# Designing an antibody Fv against Agaricus bisporus lectin

The target is a carbohydrate-binding lectin from the common button mushroom, Agaricus bisporus.

Target sequence: MTYTISIRVYQTTPKGFFRPVERTNWKYANGGTWDEVRGEYVLTMGGSGTSGSLRFVSSDTDESFVATFGVHNYKRWCDIVTNLTNEQTALVINQEYYGVPIRDQARENQLTSYNVANAKGRRFAIEYTVTEGDNLKANLIIG

Starting Fv: VH: EVQLVESGGGLVQPGGSLRLSCAASGFTFSKYIMSWVRQAPGKGLEWVSVIHADGETYYADSVKGRFTISRHNSKNTLYLQMNSLRAEDTAVYYCARDDDARYVWGQGTTVTVSS VL: DIVMTQSPSFLSASVGDRVTITCRASQGIESELAWYQQKPGKAPKLLIYAADNLESGVPSRFSGSGSGTEFTLTISSLQPEDFATYYCQQHYDRESLTFGQGTKLEIK

Predicted starting complex, target first:
């Protein structure tokens, strides 16, 4: 069963423009691809049990984060990792959802939304607007 | 690490009842699909019952109406209530966690239905 | 219910042989199929999920293929520890998660 997650990105403040610099998919279960259609990021997954990550960077404020979207046991999940070290790429973080306990738990929680602040107090949020079925929709909100 | 430990098996007469338990640890129990699978002596694996994370339950035809799967999420425990037991229910009963179609199995508990 | 039929039911082979086990579904199941290995007195162990994905820690001599109604488990060079019974299971019908009848692999 193919799943899609269509993600619209909002940047709600004028300071610190975040640009996508990396996208990746978990390769084990069912595969997946990223596409960009009409101002949305579209993750296509061949079935439940996989995910994709996007890394964003704001060079002028020296801020970065990874947002991850996936399907676990036929329900969507999401997570955000902020305050990245140089070693924490989307590739590294995405695979951690399948073997590192704290990341496994984030995947297992099957959240419909998640919100976190970085060390500079900037908030990042994921909010699914379609939470069920095989054509999911989410907003990524960069505060 | 994921652990599943079944208990409650034993010897019971035909027409009797048993309740099996499966104690789960190492994962967020309430978010997983759980199944019971049995294996009669010298026979293959037979799926018995499933309970979804939303609480919906389904049964194999051979046990429908006699067996009831349930879960207690705050105790991390899966149950199988087996009523009106028959000789053909004699088997090792496995608890299984379904992780996106990847089963993790317990070690099983033996049920013997005999006069 | 989706009936899963394995072929052969018994297989005799020597160490080093290439072994192929087939599983057929009574209707299309896409790629929603897993393969398990079971040794006597032990719980089954996952080998392959989603038809062709190798579970972590499973030797690379194991592989899976197929989609729709026909699926194959292959062991490229049989090892002594591979003598066991193998089961396929479909996950397409989330209300009835049926197994194949099993294939017993014995030493020749």
């Amino acid at each position: 069963m193919t799943y899609t997650i269509s993600i619209r990105v909002y940047q709600t403040t004028p300071k610190g423009f975040f640009r996508p610099v990396e996208r990746t998919n978990w390769k084990y279960a069912n595969g997946g691809t990223w596409d960009e259609v009409r101002g949305e990021y579209v993750l296509t997954m061949g079935g439940s049990g996989t995910s994709g990550s996007l890394r964003f960077v704001s060079s002028d404020t020296d801020e970065s984060f990874v947002a991850t979207f996936g399907v676990h046991n036929y329900k969507r999940w999401c997570d955000i990792v902020t305050n990245l070290t140089n070693e924490q790429t989307a590739l590294v973080i995405n695979q951690e959802y399948y073997g590192v306990p704290i990341r496994d738990q984030a995947r297992e929680n099957q959240l419909t939304s998640y919100n976190v602040a970085n060390a500079k107090g900037r908030r990042f949020a994921i909010e699914y607007t379609v939470t069920e079925g095989d054509n999911l929709k989410a907003n990524l909100i960069i505060g | 690490e994921v652990q599943l430990v079944e208990s409650g098996g034993g010897l019971v007469q035909p027409g009797g009842s048993l309740r099996l338990s499966c104690a789960a640890s190492g994962f967020t129990f309430s978010k997983y699909i759980m199944s019971w699978v049995r294996q009669a002596p010298g026979k293959g694996l037979e799926w018995v019952s499933v309970i979804h994370a939303d609480g919906e339950t389904y049964y194999a035809d051979s046990v429908k109406g006699r067996f009831t799967i349930s879960r207690h999420n705050s105790k991390n425990t899966l149950y199988l209530q087996m009523n009106s037991l028959r000789a053909e229910d004699t088997a090792v009963y496995y608890c299984a966690r379904d992780d996106d179609a990847r089963y993790v199995w317990g070690q099983g508990t033996t049920v013997t239905v005999s006069s | 219910d989706i009936v899963m039929t394995q072929s052969p039911s018994f297989l005799s082979a020597s160490v080093g042989d290439r072994v192929t086990i087939t599983c057929r579904a009574s209707q299309g199941i896409e790629s929603e199929l897993a393969w398990y290995q079971q040794k006597p007195g032990k719980a089954p162990k996952l080998l392959i999920y989603a038809a062709d994905n190798l579970e972590s820690g499973v030797p690379s001599r194991f592989s899976g293929s197929g989609s729709g109604t026909e699926f194959t488990l292959t062991i490229s060079s049989l090892q002594p520890e591979d003598f066991a019974t193998y089961y396929c299971q479909q996950h397409y019908d989330r209300e009835s998660l049926t197994f194949g009848q099993g294939t017993k692999l014995e030493i020749k």

The site is built mostly from loops. It takes in the N-terminal M1 and T2, Y28 and A29, a stretch around S48 and G49, the segment from V71 to Y74, and R107 to Q110 at a helix. Binder residues carry the prefix HC (heavy chain) or LC (light chain), while residues without a prefix are the target's. Numbering runs sequentially along each chain.

Every structure and effect described here comes from computational prediction, not from measurement. Each mutant is compared with the parent sequence, meaning the best design up to that point.

## The first CDR of each chain

Carrying LC E32->D, the complex is predicted to be more stable than that of the starting design. The glutamate only grazes M1, whereas the aspartate hydrogen-bonds to its backbone. The charge is unchanged, so the likely advantage is geometric: a side chain shorter by one methylene puts the carboxylate where the backbone can use it. This mutant becomes the parent sequence.

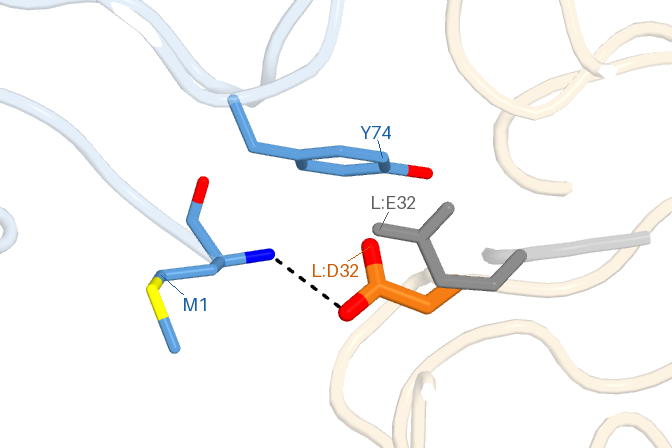
LC E32->D beside target M1 and Y74, with the old side chain in gray, the new one in orange and target residues in blue. The close-ups each come from a single predicted structure, whose polar contacts are dashed; the description keeps to bonds found in a majority of the models.

The pair HC Y32->I/LC D32->P renders the binder far less sticky in the prediction, and the parent is kept. In the parent, HC Y32 lies against H72 and E108 and hydrogen-bonds to both, while LC D32 holds the M1 backbone. The mutant has no reliable docked structure. Neither new side chain can form hydrogen bonds, and proline also constrains its loop, so either mutation could be responsible.

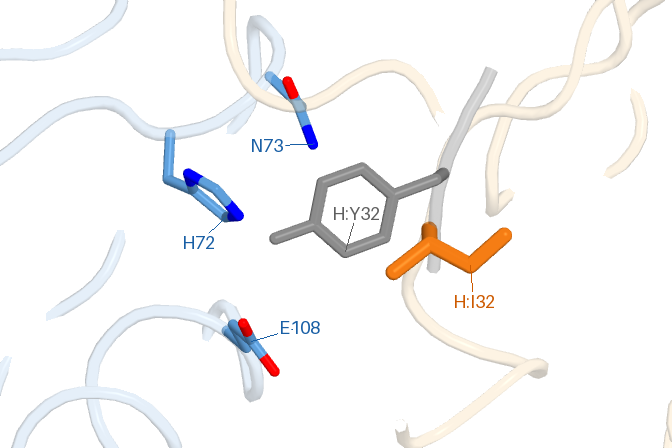
HC Y32->I with target H72, N73 and E108.

## CDR-H3 at S48, G49 and H72 to Y74

Once HC D100->G is in the sequence, predicted affinity is much lower. The aspartate nestles against S48, G49, H72 and N73. It hydrogen-bonds to the side chains of S48 and H72 and to the backbone of G49 and N73, and its own backbone also bonds to N73. Glycine removes the side chain at the centre of this network, which probably explains why no dependable binding mode emerges.

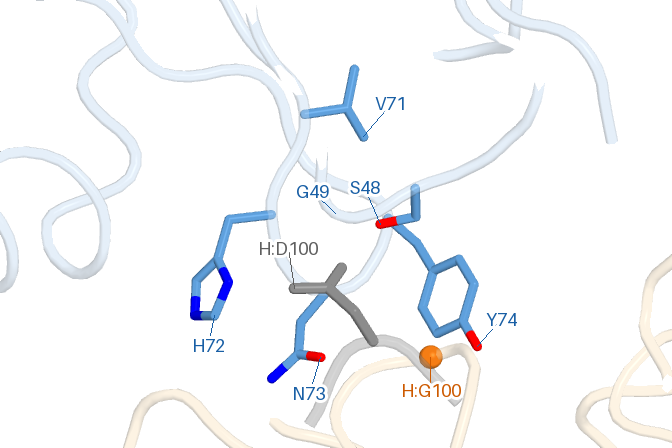
HC D100->G, laid onto the parent's pose, with target S48, G49 and V71 to Y74.

With HC A101->V present, the binder's modelled hold on the target loosens sharply. The alanine makes only a glancing contact with Y74, yet the valine mutant cannot be placed with confidence. The contacts do not explain this, although a branched side chain might crowd or reshape the loop beside HC D100.

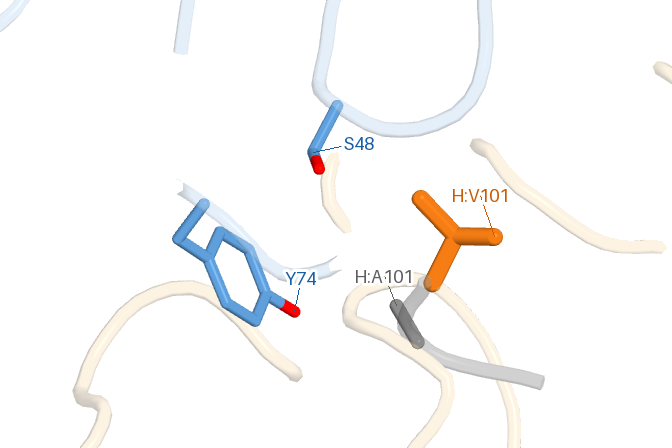
HC A101->V, laid onto the parent's pose, with target S48 and Y74.

Built from the same parent, the HC D100->T mutant is predicted to be a far weaker binder. Its position on the target is uncertain. Threonine is polar, but one neutral hydroxyl is probably a poor substitute for two charged oxygens that can accept several hydrogen bonds at once.

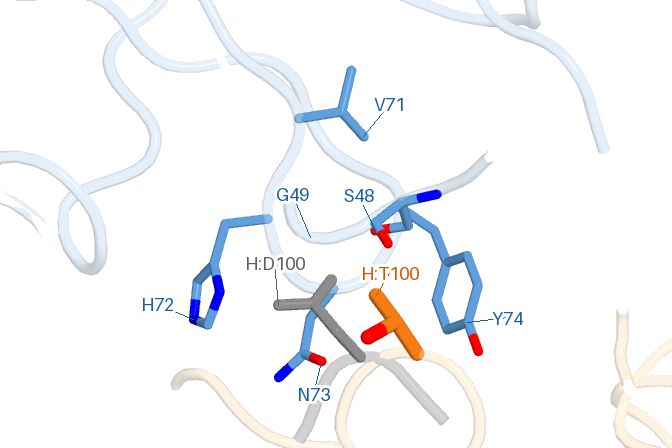
HC D100->T, laid onto the parent's pose, with target S48, G49 and V71 to Y74.

Carrying HC I33->F/HC D98->R, the modelled complex appears far less stable than the parent's. Phenylalanine rests on Y74 as isoleucine does, and the arginine hydrogen-bonds to Y74 in place of the backbone bond from HC D98 to N73. Elsewhere, HC D99 gains a salt bridge with R107, but LC D32 loses its bond to M1. Two larger side chains near Y74 may shift the whole Fv, though their effects cannot be separated. New contacts alone do not guarantee a better interface, and the parent stays.

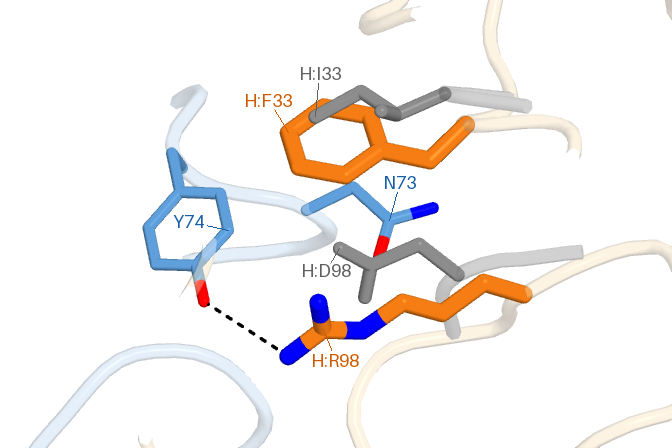
HC I33->F/HC D98->R with target N73 and Y74.

## The light chain at M1, A29 and Y74

In the prediction, LC E30->K/LC A50->I makes the binder less sticky toward the target. The glutamate hydrogen-bonds to the M1 backbone, while the lysine finds no consistent partner. Alanine barely reaches N30, and isoleucine adds packing against A29. Plausibly that small hydrophobic gain does not repay the loss of an acceptor at the N-terminus, but neither mutation is tested alone, and neither is kept.

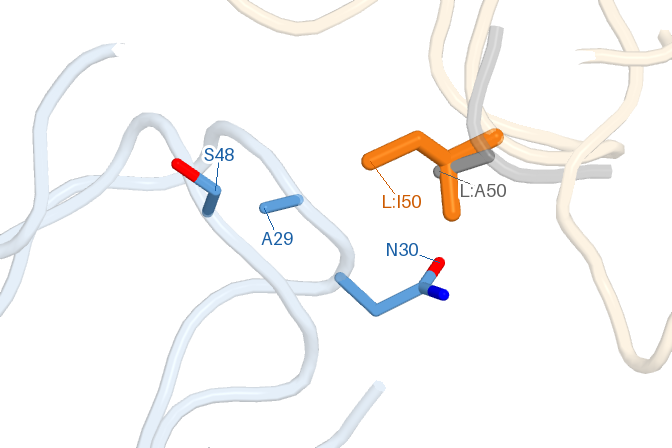
LC A50->I with target A29, N30 and S48.

Once LC R94->S is introduced, computed affinity falls steeply. Both arginine and serine contact Y74, and the mutant even adds packing of LC A50 on N30, LC N53 on Y28 and LC Y92 on M1. These contacts do not account for the drop. One possibility is that the long arginine covers the aromatic ring in a way that serine cannot.

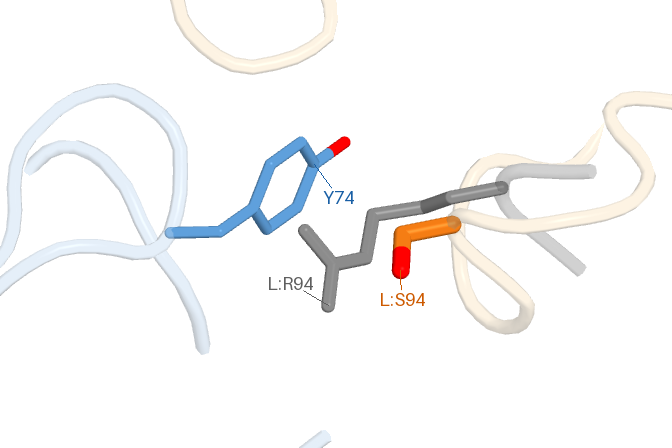
LC R94->S with target Y74.

## The pocket around HC 100

With HC D100->S in place, the binder's grip is expected to loosen greatly. No trustworthy complex is obtained. Serine lacks the branch of threonine and fares poorly too, which suggests that the missing carboxylate is the shared problem.

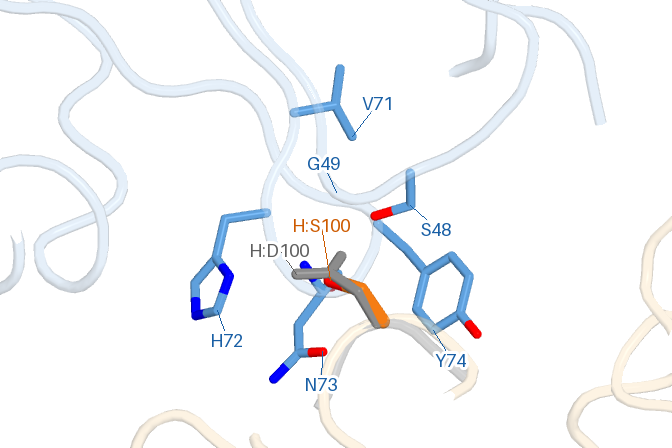
HC D100->S, laid onto the parent's pose, with target S48, G49 and V71 to Y74.

The HC D100->M mutant, again made from the parent, is a much weaker binder by prediction. It too lacks a well-defined docking position. Methionine is long and flexible enough to fill space, but presumably leaves the polar groups of S48, G49, H72 and N73 without good partners.

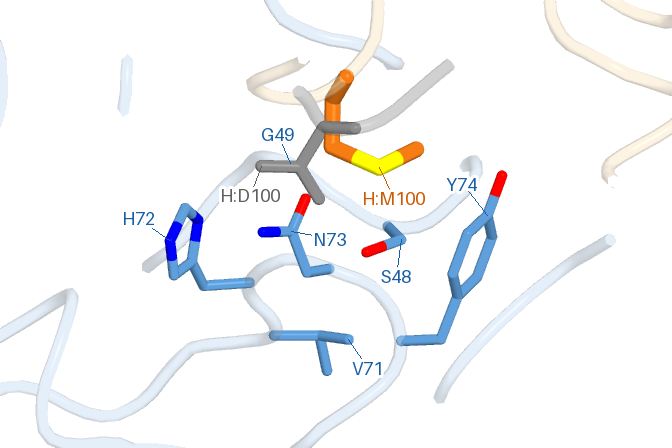
HC D100->M with target S48, G49 and V71 to Y74.

Carrying HC Y32->L/HC D100->V, the complex is computed to be far less stable. Hydrocarbon replaces both residues that hydrogen-bond to H72, and the binding mode becomes uncertain. Given the single mutants at HC 100, losing the aspartate could be enough, so this says little about leucine at HC 32.

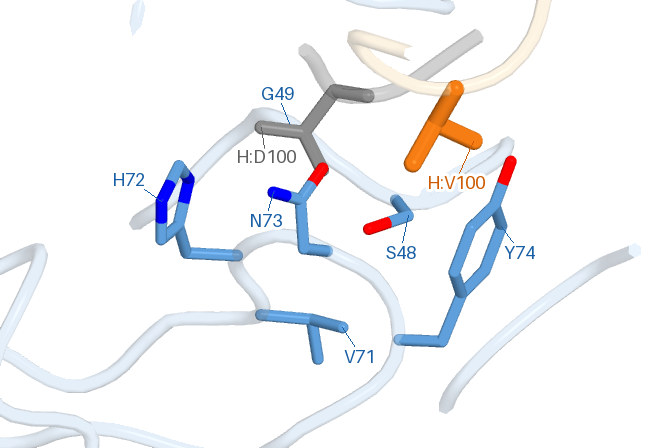
HC D100->V, laid onto the parent's pose, with target S48, G49 and V71 to Y74.

## The target's N-terminus

LC D32->H leaves the binder far less sticky in the model, so the aspartate stays. The parent's hydrogen bond to the M1 backbone gives way to a complex that cannot be confidently positioned. Histidine is bulkier and carries no negative charge. Together with the glutamate comparison, this suggests that a short acid fits best here.

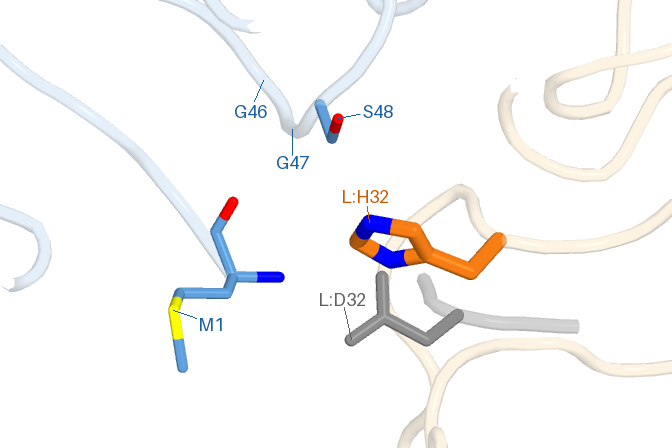
LC D32->H with target M1, G46, G47 and S48.

## Around N73, Y74 and the helix

Once HC Y32->H/HC D99->E is in the sequence, predicted affinity is higher. Histidine gives up the tyrosine's contacts with H72 and E108 and hydrogen-bonds to N73 instead. The aspartate only brushes H72 and N73, whereas the longer glutamate hydrogen-bonds to N73 and forms a salt bridge with R107.

The neighbours adjust as well. HC D98 trades its backbone bond to N73 for a hydrogen bond and packing with Y74, and the backbone of HC A101 also bonds to Y74. The gain may come from this richer polar network, but it cannot be assigned to one mutation. Both enter the parent sequence.

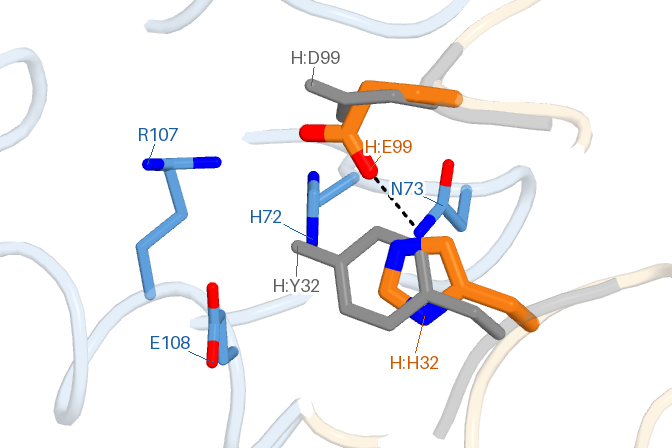
HC Y32->H/HC D99->E with target H72, N73, R107 and E108.

With HC D100->L/LC Y49->K added to this new parent, the predicted hold loosens drastically. Leucine resembles aspartate in shape but cannot make its side-chain hydrogen bonds, and lysine replaces a framework ring that rests on A29. No convincing complex results. The change at HC 100 could explain this by itself, leaving the lysine's effect unknown, and both mutations are dropped.

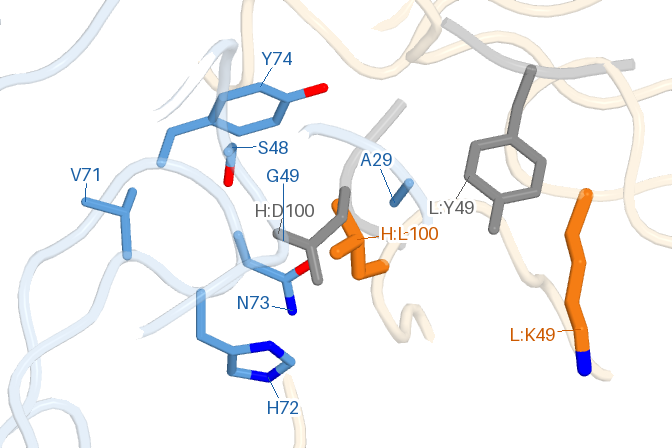
HC D100->L/LC Y49->K with target A29, S48, G49 and V71 to Y74.

The HC I33->D mutant, built from the same parent, is predicted to be the stronger binder. Isoleucine packs against Y74 and aspartate hardly meets it, so the benefit is probably indirect. HC K31 gains a backbone hydrogen bond to N73 and a hydrogen bond to Q110, and HC E99 settles against H72. Lost are the bond from HC T28 to E108, the salt bridge from HC E99 to R107 and the packing of HC D100 on N73. A smaller, polar residue may let the heavy chain seat differently. The mutation is kept.

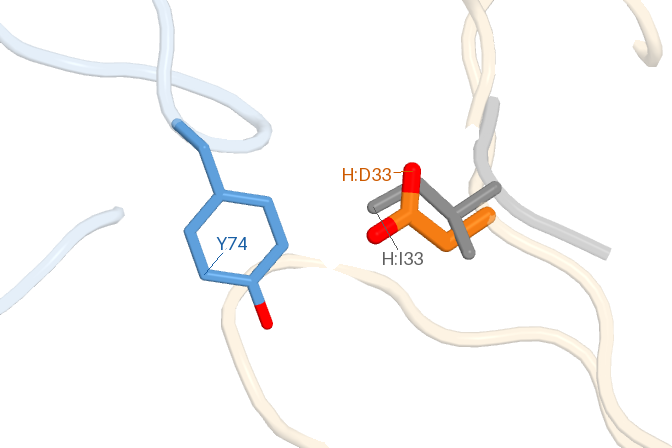
HC I33->D with target Y74.

## What the site asks of a binder

The best design combines HC Y32->H/HC I33->D/HC D99->E/LC E32->D. It has a confidently modelled interface and is predicted to bind far better than the starting Fv.

Final Fv: VH: EVQLVESGGGLVQPGGSLRLSCAASGFTFSKHDMSWVRQAPGKGLEWVSVIHADGETYYADSVKGRFTISRHNSKNTLYLQMNSLRAEDTAVYYCARDEDARYVWGQGTTVTVSS VL: DIVMTQSPSFLSASVGDRVTITCRASQGIESDLAWYQQKPGKAPKLLIYAADNLESGVPSRFSGSGSGTEFTLTISSLQPEDFATYYCQQHYDRESLTFGQGTKLEIK

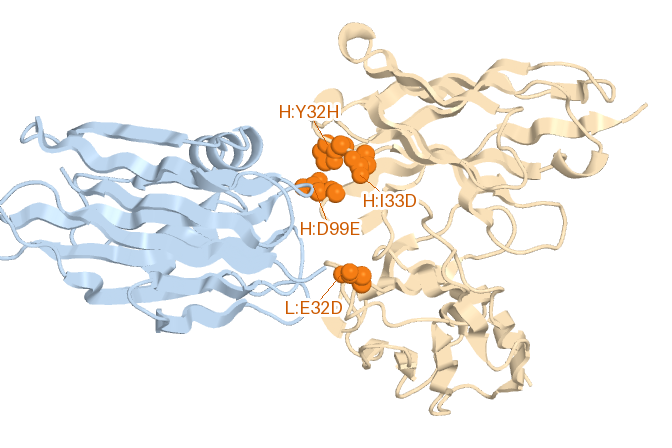
The whole final complex, with the target in pale blue, the binder in pale orange and side chains that differ from the start as orange spheres.

Above all, the predictions favor aspartate at HC 100, bonded to S48, G49, H72 and N73. Glycine, serine, threonine and methionine all fare badly there, as do the pairs containing valine or leucine. At the target's N-terminus they favor acids, with a short aspartate at LC 32 and a glutamate at LC 30 that reaches M1 and T2.

Around H72 to Y74, the favored surface is polar: HC K31, HC H32, HC D33, HC D98 and HC E99, with the histidine and glutamate supported only as a pair. Contacts with R107 and E108 appear dispensable. LC R94 stays against Y74, and LC Y49 rests on Y28, although its importance is not tested alone.

The predictions argue against valine in place of the small HC A101, histidine at LC 32, serine at LC 94, and the bulky combination of HC F33 with HC R98. Overall, they favor well-placed hydrogen-bonding groups, often directed at the target's backbone, over added hydrophobic bulk.